# Fitting a nanobody to a Treponema internalin-like protein

An arginine stands out on one face of the internalin-like protein from Treponema pedis, its long, charged side chain surrounded by asparagines and aromatic rings. This protein is our target, and the binder is a 126-residue nanobody.

Target sequence, possibly a single domain: MQGCTALTYLYCGNNQLASLNVQGFTALMYLYCNNNQLNSLNVQGLTALREVGCRNNKITSLNVQDCTALEWLSCYNNKLNEEAFILLFTDLPSRSSYAIKGTCYLYREADPTEGNCTDFTLSPALQAAFNNAKAKNWKMYKFIDSVGAEI

Starting nanobody: QVQLVESGGGPVEAGGSLRLSCAASGRTDDIFNVAWFRQAPGKEREFLSVLNWVTGSTSIADSVKGRFTMSRDPAKITVYLQMNGLKPEDTAVYYCAAHPGRSLSLFILGQIPLDWGQGTQVTVSS

The predicted pose of the binder on its target:
């Protein structure tokens, strides 16, 4: 991916990638890396980035810090624990100045393959971070079978 | 990946109705958006509608708004395009496509790989 700093769209899903380095892709607006073997994803500082699809990986660390344009994120079926979600919810940009809410798809309910934390009331810190993210004008969804349900 | 199979096309008289189906199989947990397009002879592929699979919400292109509606059946993992008041200019091959994210502009610009069905022919006689 080196040398592709003008790239606005990257689709690399349905592969066997163990890592993905998109730092330096400052024009990147859309990233879909679903269905790989990623252990982490760092999109920090990609200020043009609007949408991230990283579902169905092995991600334990998802860094969206300073993604000020982010408005859509699908991260279910990963390995995001309580601490990882506190950071994610804290780092989501505020969309309070926008009429259209941001959207997150966080986990699949009652699915044995889901490795993410599925209970955001586990601690006061996690619950506060979750509620604060929603107050930043974000809709939060879980996935039930083939249908989303707002939480 | 996802396999998509369209059905329900065929000949129809002007003013008639058809319901197209797009049945998904394979890796169906990758479906986030399902869209309908059509391509008339000698024309570029035209976006018609999109359904957000997760929420069930739909958006319909202005050119067919009021005549076409889109719906889904989660149990059959199928989306539908209900076409009413058909006109000869609706004659085209109709395609469904699946996209792993939300953005419609990427569909229209053709900048990303999509999972496409094989198409189903709709022919509207005058």
């Amino acid at each position: 991916m080196q040398g592709c700093t003008a790239l606005t769209y990257l689709y690399c899903g349905n592969n066997q990638l163990a890592s993905l380095n998109v730092q330096g892709f400052t024009a990147l607006m859309y990233l879909y890396c679903n269905n790989n073997q990623l252990n982490s994803l760092n999109v920090q500082g990609l200020t043009a980035l609007r949408e991230v699809g990283c579902r169905n990986n092995k991600i334990t660390s998802l860094n969206v810090q300073d993604c000020t344009a982010l408005e859509w994120l699908s991260c279910y079926n990963n390995k995001l624990n309580e601490e990882a979600f506190i950071l994610l919810f804290t780092d989501l940009p505020s969309r309070s100045s926008y009429a259209i809410k941001g959207t997150c798809y966080l986990y699949r309910e009652a699915d044995p393959t889901e490795g993410n934390c599925t209970d955001f009331t586990l601690s006061p810190a996690l619950q506060a971070a979750f509620n604060n993210a929603k107050a930043k004008n974000w809709k939060m969804y879980k996935f039930i079978d083939s249908v989303g349900a707002e939480i | 990946q996802v396999q998509l199979v369209e059905s329900g096309g065929g000949p129809v008289e002007a003013g008639g109705s058809l319901r197209l189906s797009c049945a998904a199989s394979g890796r169906t947990d990758d479906i986030f958006n399902v869209a309908w397009f059509r391509q008339a002879p000698g024309k570029e592929r035209e976006f018609l509608s999109v359904l957000n699979w997760v929420t069930g919400s739909t958006s319909i292109a202005d050119s067919v708004k009021g005549r076409f509606t889109m719906s889904r059946d989660p149990a059959k993992i199928t989306v539908y395009l209900q076409m009413n008041g058909l006109k000869p200019e609706d004659t085209a091959v109709y395609y469904c496509a699946a996209h792993p994210g939300r953005s419609l502009s990427l569909f229209i610009l053709g900048q990303i790989p999509l999972d496409w069905g094989q198409g189903t022919q709709v022919t509207v006689s005058s």

Every structure and binding outcome here comes from computation, and none has been measured. Residues are numbered sequentially along each chain, without an antibody numbering scheme. All mutations are in the nanobody, and each candidate is built on, and compared with, the best design so far.

## The CDR3 loop

What does R102G+L114Q do to the starting design?

Prediction: The pair is expected to help, and both mutations are kept. The starting nanobody cannot be placed reliably on the target, but this one can. G102 makes a backbone hydrogen bond to target E51, while Q114 has no lasting contact. Removing arginine's bulk may let the loop approach, though the two effects cannot be separated.

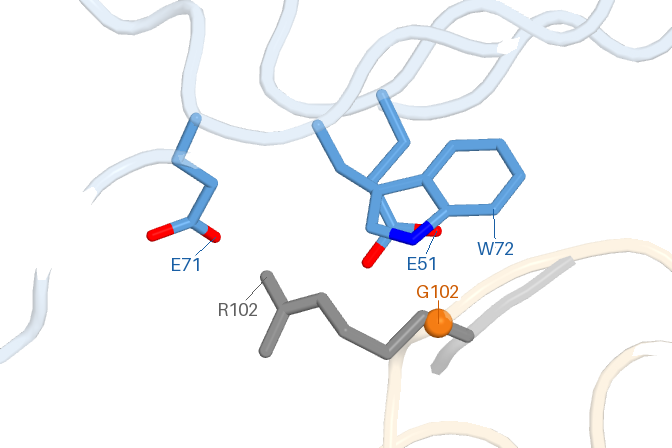
R102G near target E51, E71 and W72, with old side chains gray, new ones orange and target residues blue. Throughout, dashed lines are the polar contacts of just the one model drawn; the text follows the consensus of the predictions, so the two can differ.

What about G101L, next door?

Prediction: This is expected to hurt. G101 only grazes target Y32, E51 and W72, yet with leucine the binding pose becomes uncertain. The loop may need glycine's small size or backbone freedom.

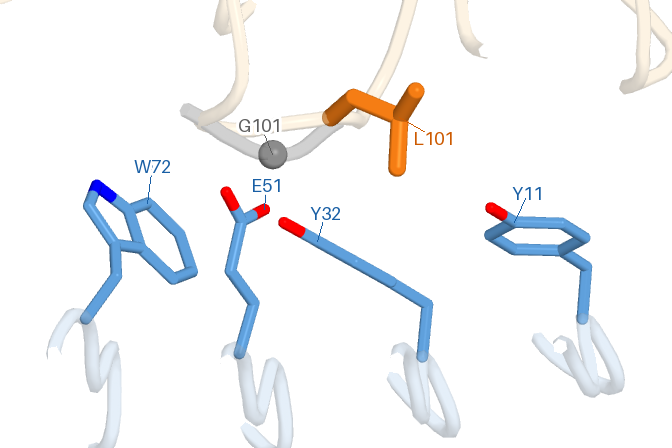
G101L with target Y11, Y32, E51 and W72.

How does G102M fare?

Prediction: Methionine is expected to hurt. It keeps the backbone bond to target E51 and adds packing against W72, so the contacts alone do not explain the setback. Glycine may simply suit the loop's shape better.

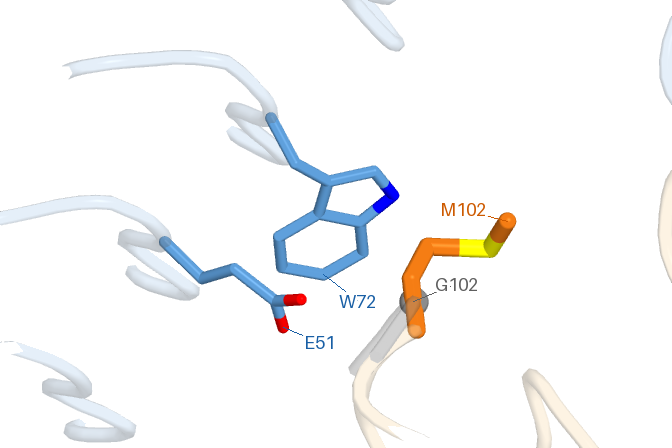
G102M beside target E51 and W72.

## CDR1 and the target's arginine

What happens with D30Y?

Prediction: We expect it to hurt. The nanobody's D30 forms a salt bridge with target R55 and a hydrogen bond to N35. Tyrosine retains a backbone bond to R55 but merely rests against N35. A neutral ring cannot pair with arginine's charge, which probably accounts for the loss.

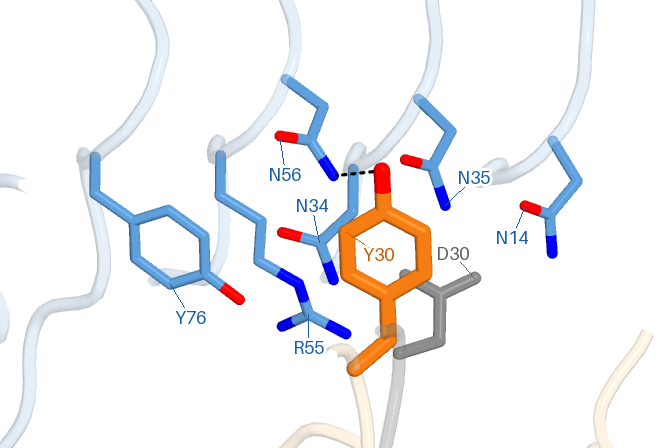
D30Y among target N14, N34, N35, R55, N56 and Y76.

And F32M, further along the loop?

Prediction: This candidate is expected to help and becomes the best design so far. F32 lies against target R55, W72, Y76, Y105 and F143. In this model methionine touches only R55, W72 and Y105, and the nanobody's D29 loses a hydrogen bond to target N56. The gain is not evident from the contacts, but a flexible chain may fit among these rings more comfortably.

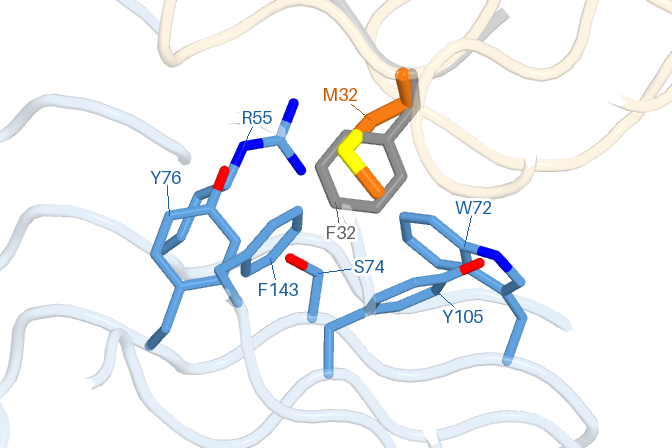
F32M with target R55, W72, S74, Y76, Y105 and F143.

## CDR3 and CDR2 against the aromatic surface

What comes of P100L+L106F?

Prediction: Together they are expected to hurt. Proline packs against target Y11 and hydrogen-bonds through its backbone to R55; leucine reaches Y32 as well but drops that bond. F106 adds target Y9 to leucine's contact with Y30. CDR1 contacts also shift, with M32 leaving target R55. Either mutation could be responsible.

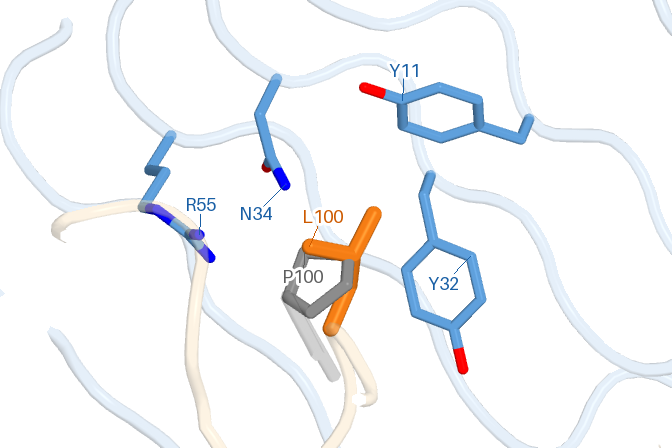
P100L near target Y11, Y32, N34 and R55.

What does V54A do in CDR2?

Prediction: Alanine is expected to help, and it carries forward. Like valine, it nestles against target Y105 and F143 and makes a backbone-to-backbone hydrogen bond with G148. Far away, the nanobody's Q1 now meets target N14. With local contacts unchanged, the smaller side chain may just seat more easily.

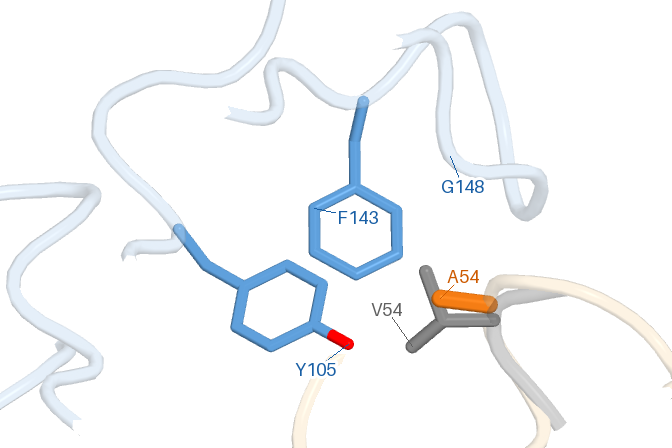
V54A beside target Y105, F143 and G148.

How does P100V compare?

Prediction: It is expected to hurt. In the best design so far, P100 contacts both Y11 and Y32 of the target. Valine keeps Y32 and the backbone bond to R55 but loses Y11, and Q1 leaves target N14. Proline's rigid ring may help hold the loop in shape.

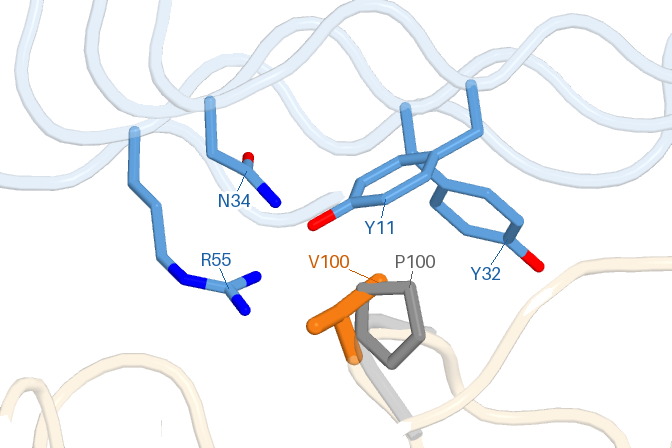
P100V with target Y11, Y32, N34 and R55.

## The CDR1 edge

What is the effect of D29V?

Prediction: This one is expected to hurt badly. The backbone bond to target Y76 survives, valine touches target R108, and D30 gains a hydrogen bond to target N56. However, Q1 and P100 lose their contacts with target N14 and Y32, respectively. Aspartate may favor the loop's shape or the positive charge nearby, although it forms no salt bridge in the model.

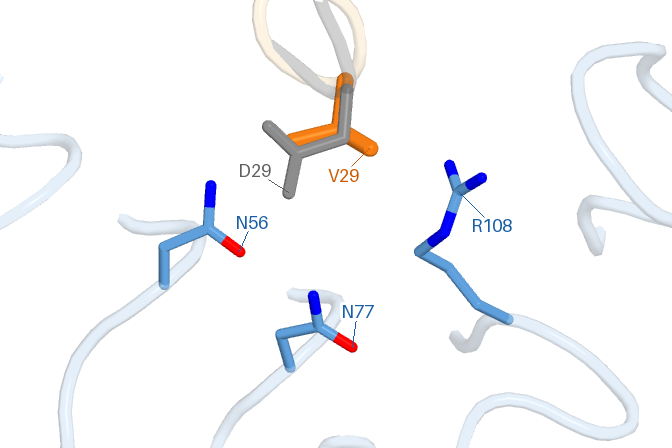
D29V near target N56, N77 and R108.

## CDR3 along the tyrosines

What about H99F+F107R?

Prediction: The combination is expected to hurt considerably. H99 packs against target Y32, a contact phenylalanine fails to hold. F107 has no steady partner, and its replacement brings a positive charge near target R50. Target N14 trades its Q1 contact for a hydrogen bond from R27. Lost packing and charge repulsion could both contribute.

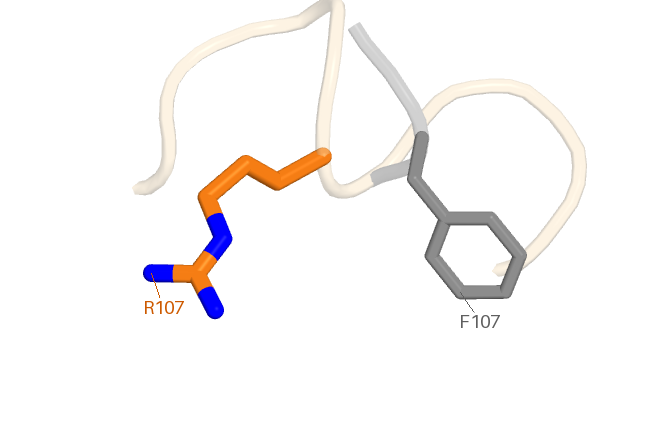
F107R, with the old binder overlaid on the new pose and no target residue near enough to draw.

How does P100L do on its own?

Prediction: It is expected to hurt. Leucine retains target Y11 and the backbone bond to R55 but loses Y32. The nanobody's S103 picks up target Y30 as Q1 leaves N14. Since valine also falls short, hydrophobicity alone seems insufficient here.

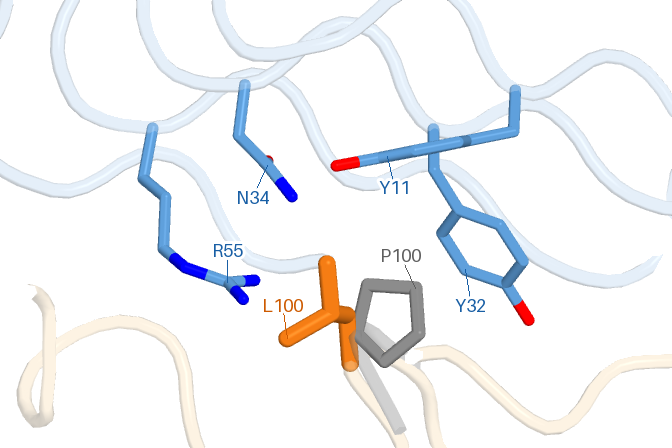
P100L alongside target Y11, Y32, N34 and R55.

Where does I108V leave things?

Prediction: Little change is expected, so isoleucine stays. The shorter valine gives up the contact with target Y30, which S103 now touches, and Q1 again leaves target N14. Isoleucine's packing may be worth little.

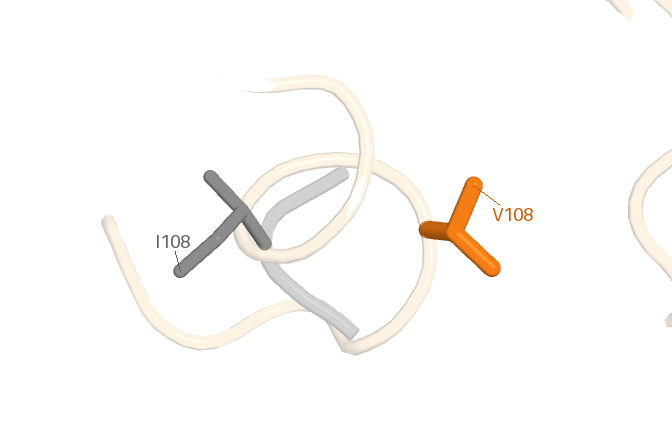
I108V, with the old binder laid over the new pose and no target residue within drawing range.

What happens with G101Q?

Prediction: Glutamine is expected to hurt severely. Glycine's light touch on target Y32, E51 and W72 gives way to a complex with no dependable pose. Both polar and hydrophobic replacements fare poorly, which points to space or backbone geometry as the constraint.

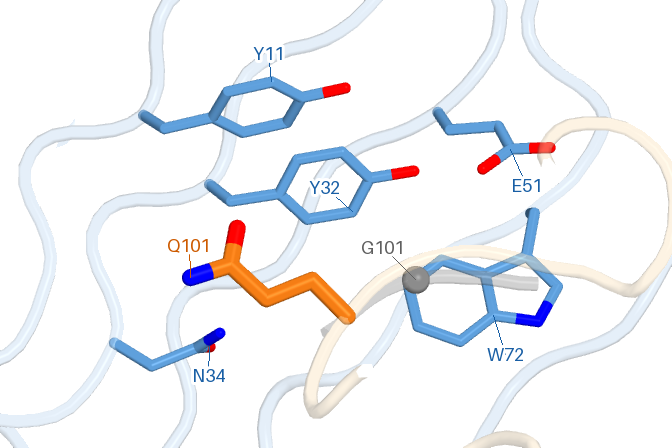
G101Q with target Y11, Y32, N34, E51 and W72.

And I108K?

Prediction: Lysine is expected to make no real difference and is not adopted. It loses isoleucine's contact with target Y30 and finds no new partner. Its charge can presumably stay in solvent.

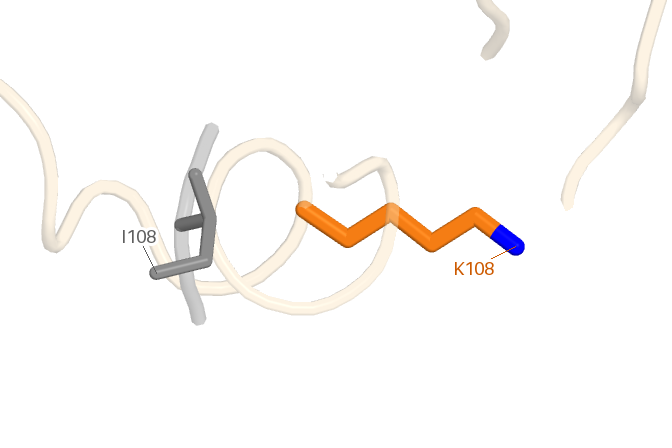
I108K, with the old binder superimposed on the new pose and no target residue close enough to show.

What does H99F+P100V bring?

Prediction: A large setback: the pair is expected to hurt more than P100V alone. F99 again lacks histidine's contact with target Y32, while V100 retains proline's partners, Y11, Y32 and R55. Q1 and M32 lose target N14 and Y76, respectively. The comparison suggests that replacing histidine carries its own cost.

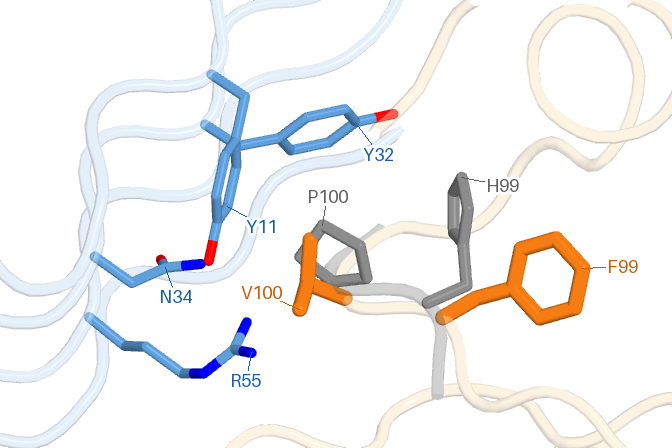
P100V+H99F near target Y11, Y32, N34 and R55.

How does P100I+G102F turn out?

Prediction: These mutations are expected to hurt greatly. Proline's tyrosine packing and the backbone bonds to target R55 and E51 have no counterpart we can trust, because the candidate lacks a reliable pose. Added bulk may distort the loop, but neither mutation can be singled out.

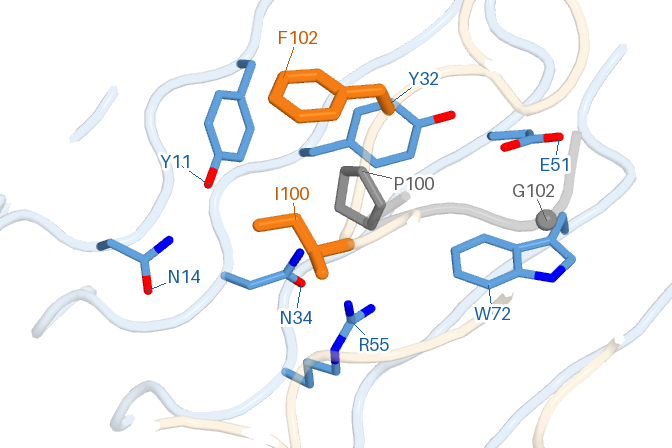
P100I+G102F laid onto the earlier pose, with target Y11, N14, Y32, N34, E51, R55 and W72.

What about I108R?

Prediction: The expected effect is neutral, and isoleucine remains. Arginine, like valine and lysine, drops the contact with target Y30 at no evident cost. This position appears tolerant of both size and positive charge.

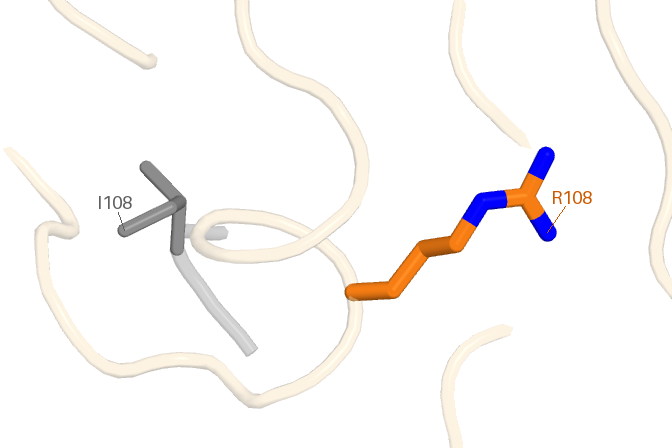
I108R, with the old binder placed on the new pose and no target residue near enough to include.

## What this target wants

The best design overall carries F32M+V54A+R102G+L114Q. It is predicted to bind far better than the start, with moderate confidence in the modelled interface.

Final nanobody: QVQLVESGGGPVEAGGSLRLSCAASGRTDDIMNVAWFRQAPGKEREFLSVLNWATGSTSIADSVKGRFTMSRDPAKITVYLQMNGLKPEDTAVYYCAAHPGGSLSLFILGQIPQDWGQGTQVTVSS

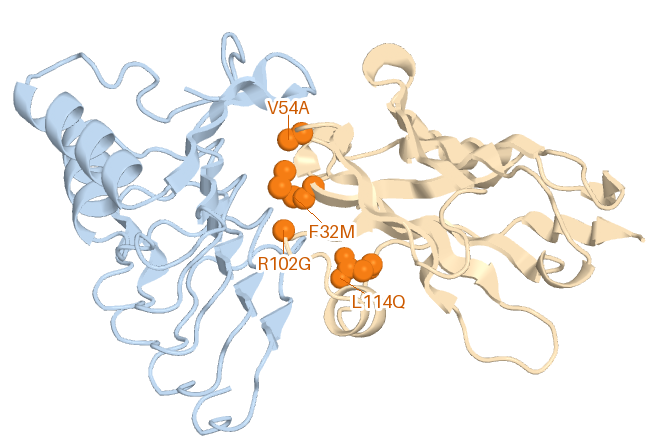
The final complex, with the target pale blue, the nanobody pale orange and the changed side chains as orange spheres.

The predictions favor an interface organized around target R55. In CDR1, aspartate at 30 supplies its salt bridge, and aspartate at 29 is strongly preferred over valine. Flexible methionine beats phenylalanine at 32, contacting target R55, W72, Y76 and F143 in the final model. In CDR2, a small alanine at 54 suits target Y105 and F143 while its backbone pairs with G148.

In CDR3, the predictions favor keeping H99, P100, G101 and G102 together. Histidine meets target Y32, proline sits on Y11 and Y32 with a backbone bond to R55, and the glycines plausibly let the backbone reach E51. Position 108 accepts every replacement tried. The changes to avoid are hydrophobic replacements for the CDR1 aspartates, swaps of H99 or P100, and added bulk at either glycine, even when it offers new packing.